The target is ribosomal RNA small subunit methyltransferase G from Deinococcaceae.

Target sequence: MKQSYSDLVRTYAGTLDLFGPQVLSEWATHEATAQRYADELPSGTTLLDLGTGGGLPGMVIAESRPDVTVILCERRARRAAFLKLAVAKLGFRNAHVFARDVRQYQQPVEWIAAQAVGELPILLELVRHIVPARWFLLTRRPRTWYAPQELMGFRITARREPLDEQHDLVILTFTAKEAAS

Starting minibinder sequence: MTEKERKQAEELIQIAKEYIKVQLGLPEDSKIIYTNLTFILADGREFTLREVLKHMNFDEDEIEYMEKMLKI

Predicted complex (target, then binder):
């Protein structure tokens, strides 16, 4: 089994709208960025990759971290079909495709990646039904972007890891303000 | 139907064929014919598109959409 996730992307990206042309032209950079997400995850955790698209960062994480369970959330049929084939063909036992709206996902999750999902309030509305009192979000943001200190019943603290001159990997810790009451 | 849409449909059909080969342990060069929303294997076995998509864990709305799109 010498075939990699990157090999499958090169085979299918031209016809399945997996990624935009800029992502494809800079693939090595985006793959390296996805590895930075992987590096932040504790051993034995489950990560939900919200809006994984053609598989970034979730497929890179699944490939490099067989000790992490990755839920690849993507509702667009063509992209989801590619991910299902890729998981099967690459033999990833730790990756599972959820090809429906994330609001239908029912398992609790502490670790979420959201690389292509925009505003935090919208993201929180999508996942609040499955997150516990303390949970983590990994998201790529411009250096000029800052999370609010509080949002929708959570206190938020942030750690930032530089990715390039214009972007950071932001690790947000959400802690429920009064979840026990 | 645009040329882009036809190419995307053909690629999705090919993805489904590759999925069947992986699941059944068939050689990569195995011939699978797709006609009338049905995959026909060299040994005569047949699987509908719907059956394959259900095995791939697509939900009913997605299957209905894909059946319309892949009606060559």
């Amino acid at each position: 089994m010498k075939q990699s996730y990157s090999d499958l992307v090169r085979t299918y990206a031209g016809t399945l709208d997996l990624f935009g042309p800029q992502v494809l032209s800079e693939w090595a950079t985006h793959e390296a960025t996805a590895q930075r997400y992987a590096d932040e995850l504790p051993s034995g955790t489950t990560l939900l990759d919200l809006g994984t698209g053609g598989g970034l960062p979730g497929m890179v994480i699944a490939e490099s971290r067989p000790d992490v369970t990755v839920i690849l959330c993507e509702r667009r049929a063509r992209r989801a079909a590619f991910l299902k084939l890729a998981v099967a063909k690459l033999g990833f036992r730790n990756a599972h495709v959820f090809a429906r709206d994330v609001r239908q996902y029912q398992q609790p999750v502490e670790w979420i990646a959201a690389q292509a999902v925009g505003e935090l309030p919208i993201l929180l509305e999508l996942v609040r039904h499955i997150v516990p009192a303390r949970w983590f979000l990994l998201t790529r943001r411009p250096r000029t972007w800052y999370a609010p200190q509080e949002l929708m019943g959570f206190r938020i603290t942030a750690r930032r890891e530089p990715l390039d001159e214009q972007h950071d990997l932001v690790i947000l810790t959400f802690t429920a303000k009064e979840a026990a009451s | 139907m645009t040329e882009k849409e036809r190419k995307q449909a053909e690629e999705l059909i090919q993805i489904a064929k590759e999925y069947i080969k992986v699941q059944l342990g068939l050689p990569e060069d195995s011939k699978i014919i797709y006609t009338n929303l049905t995959f026909i294997l060299a040994d005569g076995r047949e699987f509908t598109l719907r059956e394959v998509l259900k095995h791939m864990n697509f939900d009913e709305d997605e299957i209905e959409y894909m059946e319309k799109m892949l009606k060559i």

Every structure and outcome described here is a computed prediction, and none was measured in a lab.

## A16F

A16, on the binder's first helix, made no consistent contact with the target. Introduced into this binder, A16F was predicted to be an improvement for binding.

The new phenylalanine rested against the target's A81. An alanine on a helix leaves room above its methyl group, and the ring probably helped by filling that space with nonpolar surface. This mutant became the best design so far.

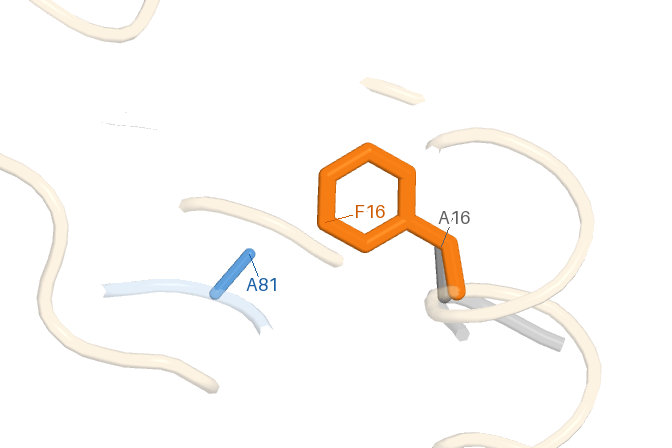
A16F beside the target's A81, with the old side chain in gray, the new one in orange and the target in blue. Throughout, dashed lines are the polar contacts of just the one model drawn; only those that persist from model to model count as bonds in the text.

## L12S

One turn earlier on the same helix, the binder's L12 lay against the target's R78. Upon L12S, the complex was predicted to form less readily.

The serine only grazed R78, and the binder's E62 lost its contact with the target's A99. Arginine has a hydrocarbon stalk beneath its charged tip, which a leucine can likely cover better than a short, polar serine. Leucine stayed.

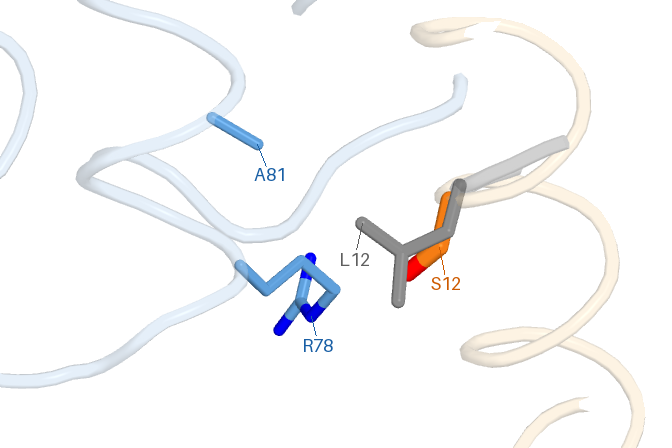
L12S with the target's R78 and A81.

## M66F

On the binder's third helix, M66 touched the target's A77. In our computational screen, M66F was predicted to strengthen binding.

F66 kept that contact, and its binder neighbor Y65 now settled against A77 too. A ring is broader and less flexible than a methionine side chain, so it may have seated this helix more firmly. M66F was carried forward alongside A16F.

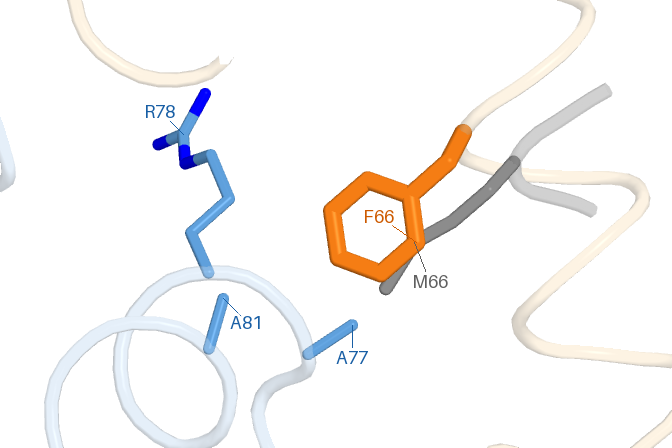
M66F with the target's A77, R78 and A81.

## F66D

The next mutant exchanged the binder's F66, which covered the target's A77, for aspartate. Under F66D, predicted binding was severely impaired.

The binder could no longer be placed on the target with confidence, so there were no reliable new contacts to read. A likely cause is that aspartate removes the ring's nonpolar surface and brings a charge that is costly to pull out of water. F66 was retained.

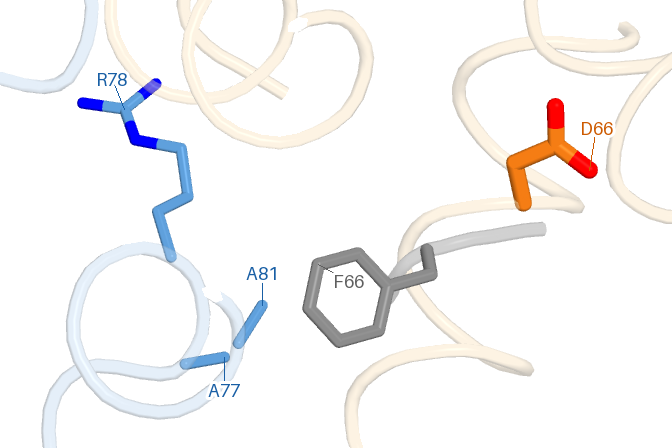
F66D laid onto the earlier design's pose, with the target's A77, R78 and A81.

## M56A+M69F

M56, on the binder's second helix, leaned on the target's K84 and hydrogen-bonded to it through the backbone. M69, on the third helix, touched the target's R78. Under M56A+M69F, the interface was expected to become much weaker.

No dependable bound arrangement emerged. Alanine may have left a gap beside K84, or the rigid ring may have fitted poorly against R78, but the two effects could not be separated. Neither substitution was kept.

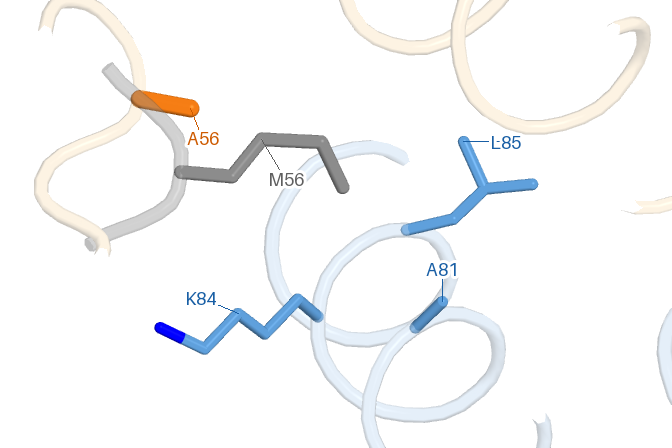
M56A with the target's A81, K84 and L85.

## E11Y+V22M

On the binder's first helix, E11 touched and hydrogen-bonded to the target's T15, while V22 sat against the target's A88 and K89. After E11Y+V22M, the predicted affinity was far lower.

Y11 contacted the target's T15 and L16 without the hydrogen bond, and M22 kept the valine's partners. Nearby, the binder's Y19 lost contact with A88. The longer methionine might have crowded that spot, although this pair alone could not show which substitution mattered. Both were dropped.

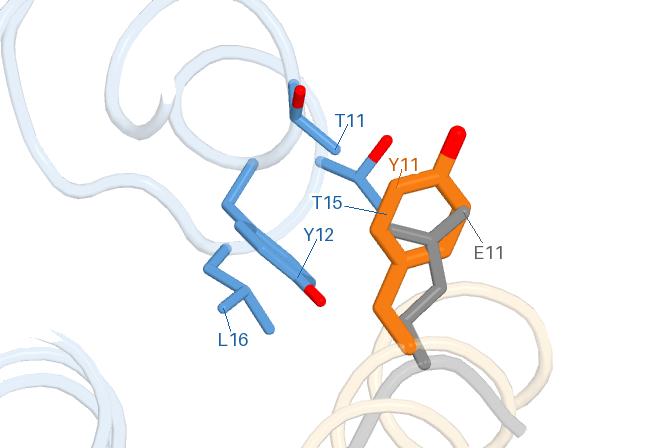
E11Y with the target's T11, Y12, T15 and L16.

## F66K

This mutant put lysine in place of the binder's F66, the ring resting on the target's A77. Introduced into this binder, F66K was a major setback for predicted binding.

As with aspartate, the binder found no convincing position on the target. Since both signs of charge fared badly, the trouble was probably the exchange of a nonpolar ring for any charged group. The best design so far kept F66.

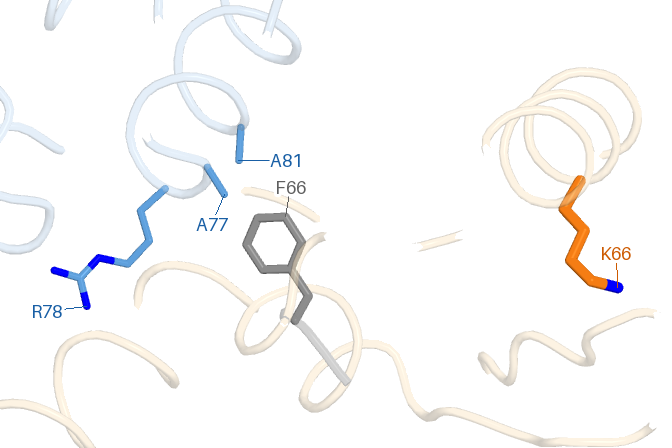
F66K superimposed on the earlier design's pose, with the target's A77, R78 and A81.

## E18W+Y19V

The first-helix residues E18 and Y19 both touched the target's L85. E18 also formed a salt bridge with the target's K89, and Y19 reached the target's A88. Upon E18W+Y19V, the complex was predicted to form far less readily.

The bound structure was too uncertain to interpret. Tryptophan cannot make a salt bridge, and valine is shorter than tyrosine and branched close to the backbone, so either substitution could have contributed. The pair was set aside.

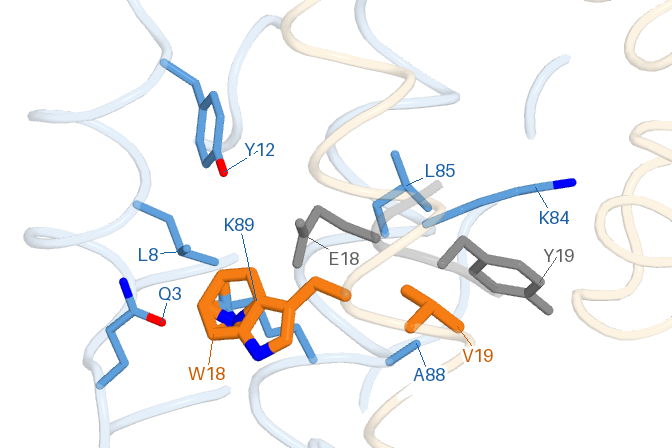
E18W+Y19V with the target's Q3, L8, Y12, K84, L85, A88 and K89.

## I15M+Y19E

I15, on the binder's first helix, nestled among the target's Y12, L16, A81, F82 and L85. A turn along, Y19 covered the target's L85 and A88. In the screen, I15M+Y19E was predicted to weaken binding greatly.

M15 retained only Y12, F82 and L85, while E19 merely brushed the target's L85, A88 and K89. Contacts shifted along the helix: the binder's F16 moved from A81 to L85, its L12 left the target's R78, and its E18 stopped resting on L85. The binder's Q8 and E11 picked up the target's L16 and Y12, respectively.

A poorer fit at position 15, a charge facing nonpolar residues at position 19, or both may have unseated the helix. Neither substitution went forward.

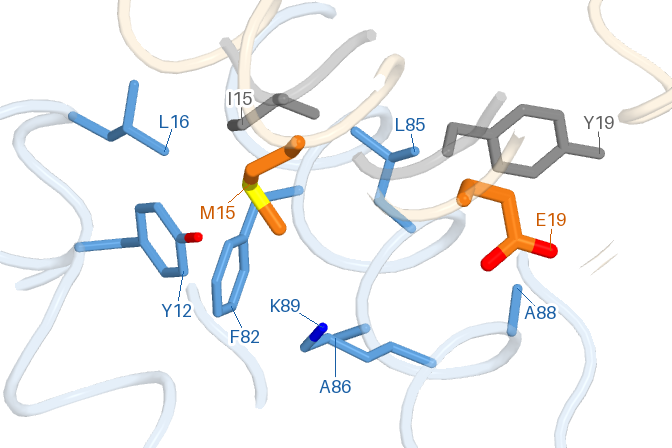
I15M+Y19E with the target's Y12, L16, F82, L85, A86, A88 and K89.

## F16W

The binder's F16 had been resting on the target's A81, and this mutant enlarged its ring. Under F16W, modelled binding was strongly impaired.

Despite its size, tryptophan hardly made contact with A81. Taken with the original alanine, this suggests a narrow size window, with alanine too short to reach and tryptophan too bulky to settle in. Phenylalanine stayed.

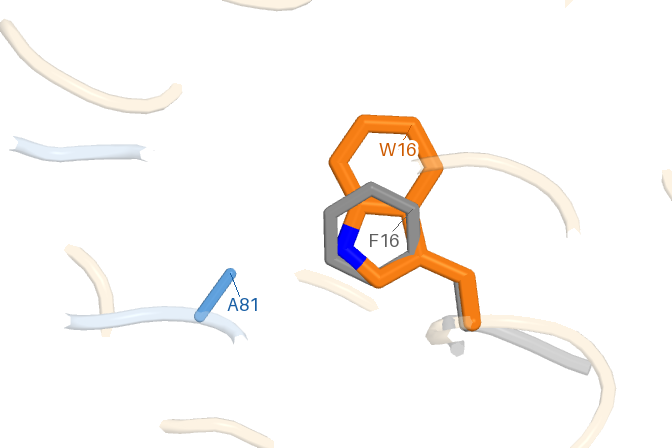
F16W beside the target's A81.

## E11Y

Here the binder's E11, which touched and hydrogen-bonded to the target's T15, was changed on its own. Under E11Y, the interface was expected to become neither appreciably stronger nor weaker.

Tyrosine gave up the hydrogen bond but lay against the target's T15 and L16, plausibly an even trade. That pointed to V22M, alone or in combination with the tyrosine, as the source of the earlier pair's large drop. The best design so far did not change.

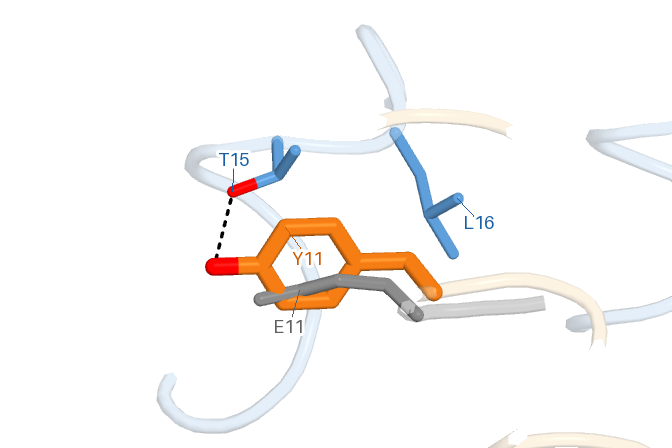
E11Y with the target's T15 and L16.

## E11A+M56L

This mutant altered the binder's E11, the partner of the target's T15, together with M56, which lay against the target's K84 and made a backbone hydrogen bond to it. After E11A+M56L, the computed affinity was lower.

A11 touched the target's T15 and L16, L56 preserved both interactions with K84, and the binder's Q8 gained a hydrogen bond to the T15 backbone. However, the binder's I15 lost the target's L16, and its Y19 lost the target's L85. Those nonpolar losses may have outweighed the gains, and the pair was not adopted.

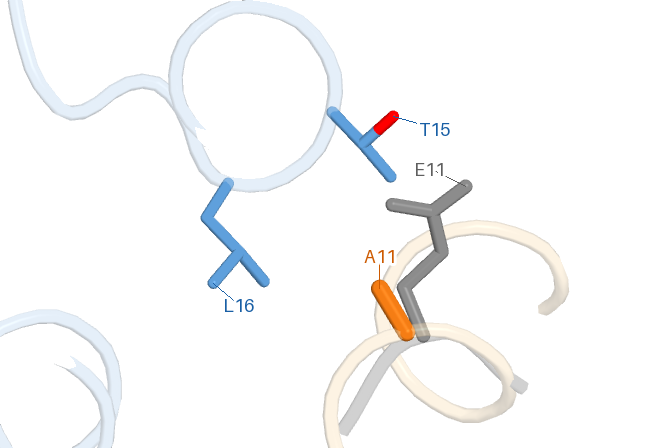
The E11A substitution of this pair, with the target's T15 and L16.

## E11A

Next, the binder's E11, still hydrogen-bonded to the target's T15, became alanine with M56 left in place. Introduced alone, E11A was an improvement for predicted binding.

A11 sat against the target's L16, and the binder's Y65 gained a hydrogen bond to the target's R78. Tyrosine had also reached L16 without a benefit, so alanine's small size and preference for helices may be what counted. The comparison also implicated M56L in the preceding decline. E11A joined the best design so far.

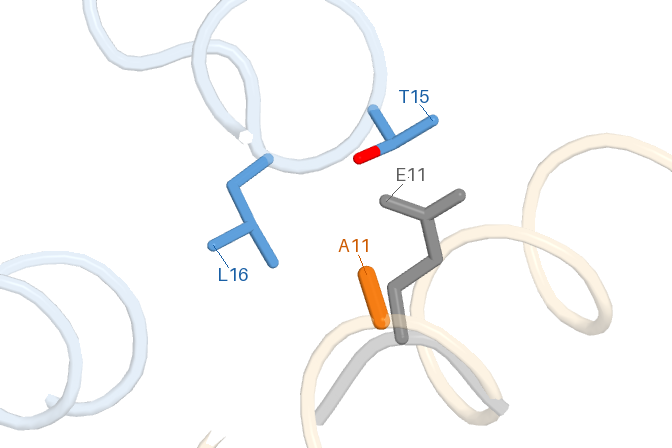
E11A with the target's T15 and L16.

## F66V

Back on the third helix, valine replaced the binder's F66 opposite the target's A77. Upon F66V, the complex was predicted to form less readily.

V66 scarcely reached A77. Elsewhere, the binder's A11, Y19 and M56 gained contacts with the target's T15, K84 and A81, respectively, while its L12, Y19 and V22 lost the target's L16, A88 and K89. Valine is nonpolar, which may explain why it cost less than a charge, but it seems too short for this site. F66 remained.

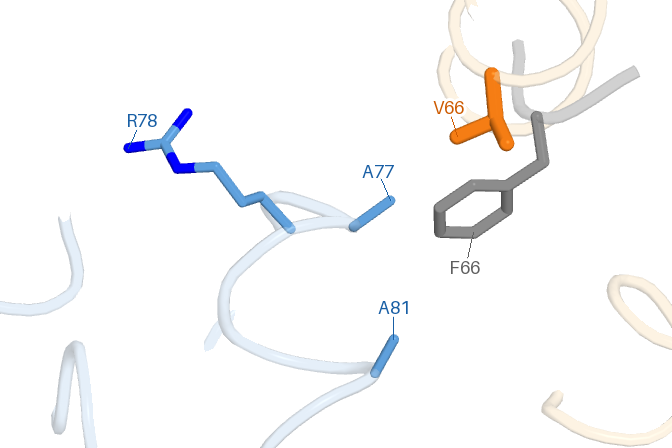
F66V with the target's A77, R78 and A81.

## T35K+E62S

T35, on the binder's first strand, had no lasting contact with the target. E62, on the third helix, only skimmed the target's R75, A77 and A99. In the screen, T35K+E62S was predicted to strengthen binding.

K35 likewise made no regular contact, and S62 just brushed A77, but the binder's F66 now extended to the target's R78. A smaller residue at position 62 might have let the helix settle closer. The contacts do not clearly explain the gain, though, and neither substitution was tested alone. Both were carried forward.

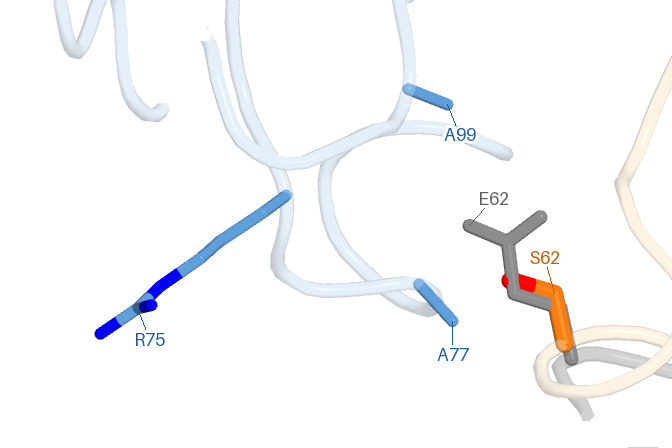
E62S with the target's R75, A77 and A99.

## F66W

The binder's F66 now lay across the target's A77 and R78, and this mutant made it a tryptophan. Under F66W, predicted binding was impaired.

W66 kept both partners and added the target's A81, but the binder's Y65 and M69 no longer rested on R78. The larger ring probably made its extra contact at its neighbors' expense. Phenylalanine was kept.

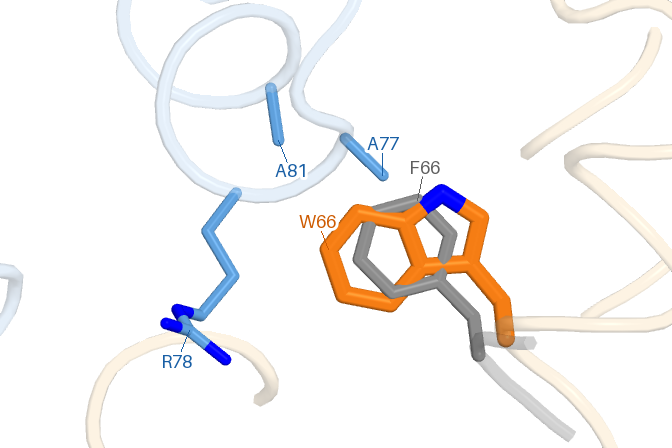
F66W with the target's A77, R78 and A81.

## E18D

On the first helix, the binder's E18 touched the target's L85 and formed a salt bridge with the target's K89. Under E18D, the interface was expected to stay about as strong.

The shorter aspartate kept L85 and lost the salt bridge, hydrogen-bonding to the target's Y12 instead. The binder's Q8 also gained a hydrogen bond to the target's R78. These polar exchanges seem to have roughly cancelled, and E18 stayed.

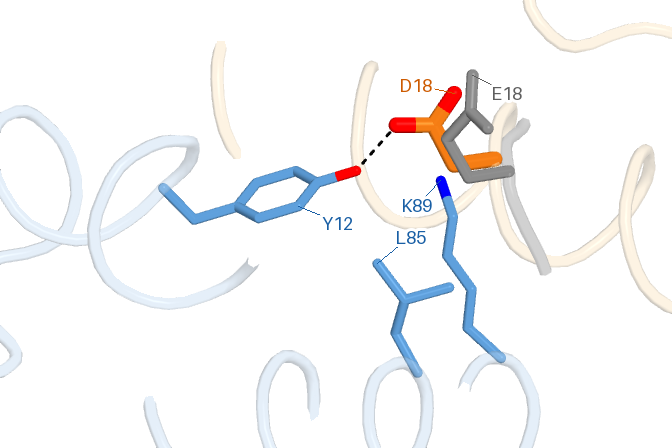
E18D with the target's Y12, L85 and K89.

## The best design overall

The top-ranked design carried E11A+A16F+T35K+E62S+M66F. It was predicted to bind far better than the starting design, with a confidently modelled interface.

Final sequence: MTEKERKQAEALIQIFKEYIKVQLGLPEDSKIIYKNLTFILADGREFTLREVLKHMNFDEDSIEYFEKMLKI

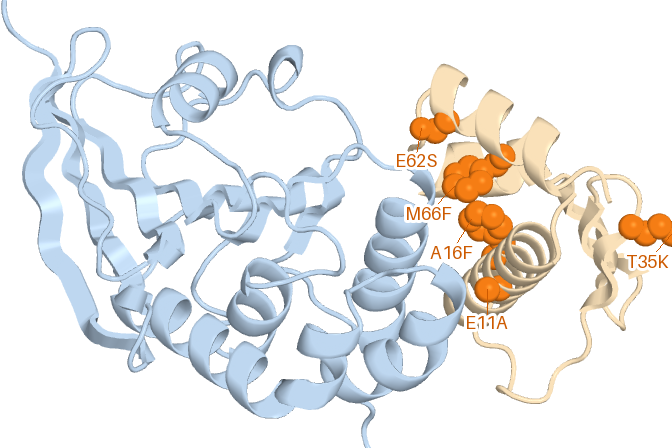
The whole final complex, with the target in pale blue, the binder in pale orange and the side chains that differ from the start as orange spheres.

## What this target wants from a binder

The predictions favor a largely nonpolar first helix laid across the target's helical surface. At its center, the binder's I15 meets the target's Y12, A81, F82 and L85. Around it, the preferred residues were a small alanine at 11 against the target's L16, leucine at 12 against its L16 and R78, and phenylalanine at 16 over its A81. The binder's Y19 and V22 extend this strip toward the target's A88 and K89, although they and I15 were only varied in pairs.

A second patch uses the binder's M56 against the target's K84, where methionine appeared preferable to leucine, and its F58 against the target's A80, A81, K84 and A99. The binder's Y65, F66 and M69 gather around the target's A77 and R78, with phenylalanine the favored fit at 66.

Charged binder residues find partners around these patches: K4 with the target's D17, E18 and E28 with its K89, and D59 with its R100. Of these, only position 18 was varied, and it accepted either acid.

The predictions argue against a charge or a short side chain at 66, a small polar residue at 12, tryptophan at 16 or 66, and probably methionine at 22. They favor nonpolar side chains just large enough to reach the target without displacing their neighbors.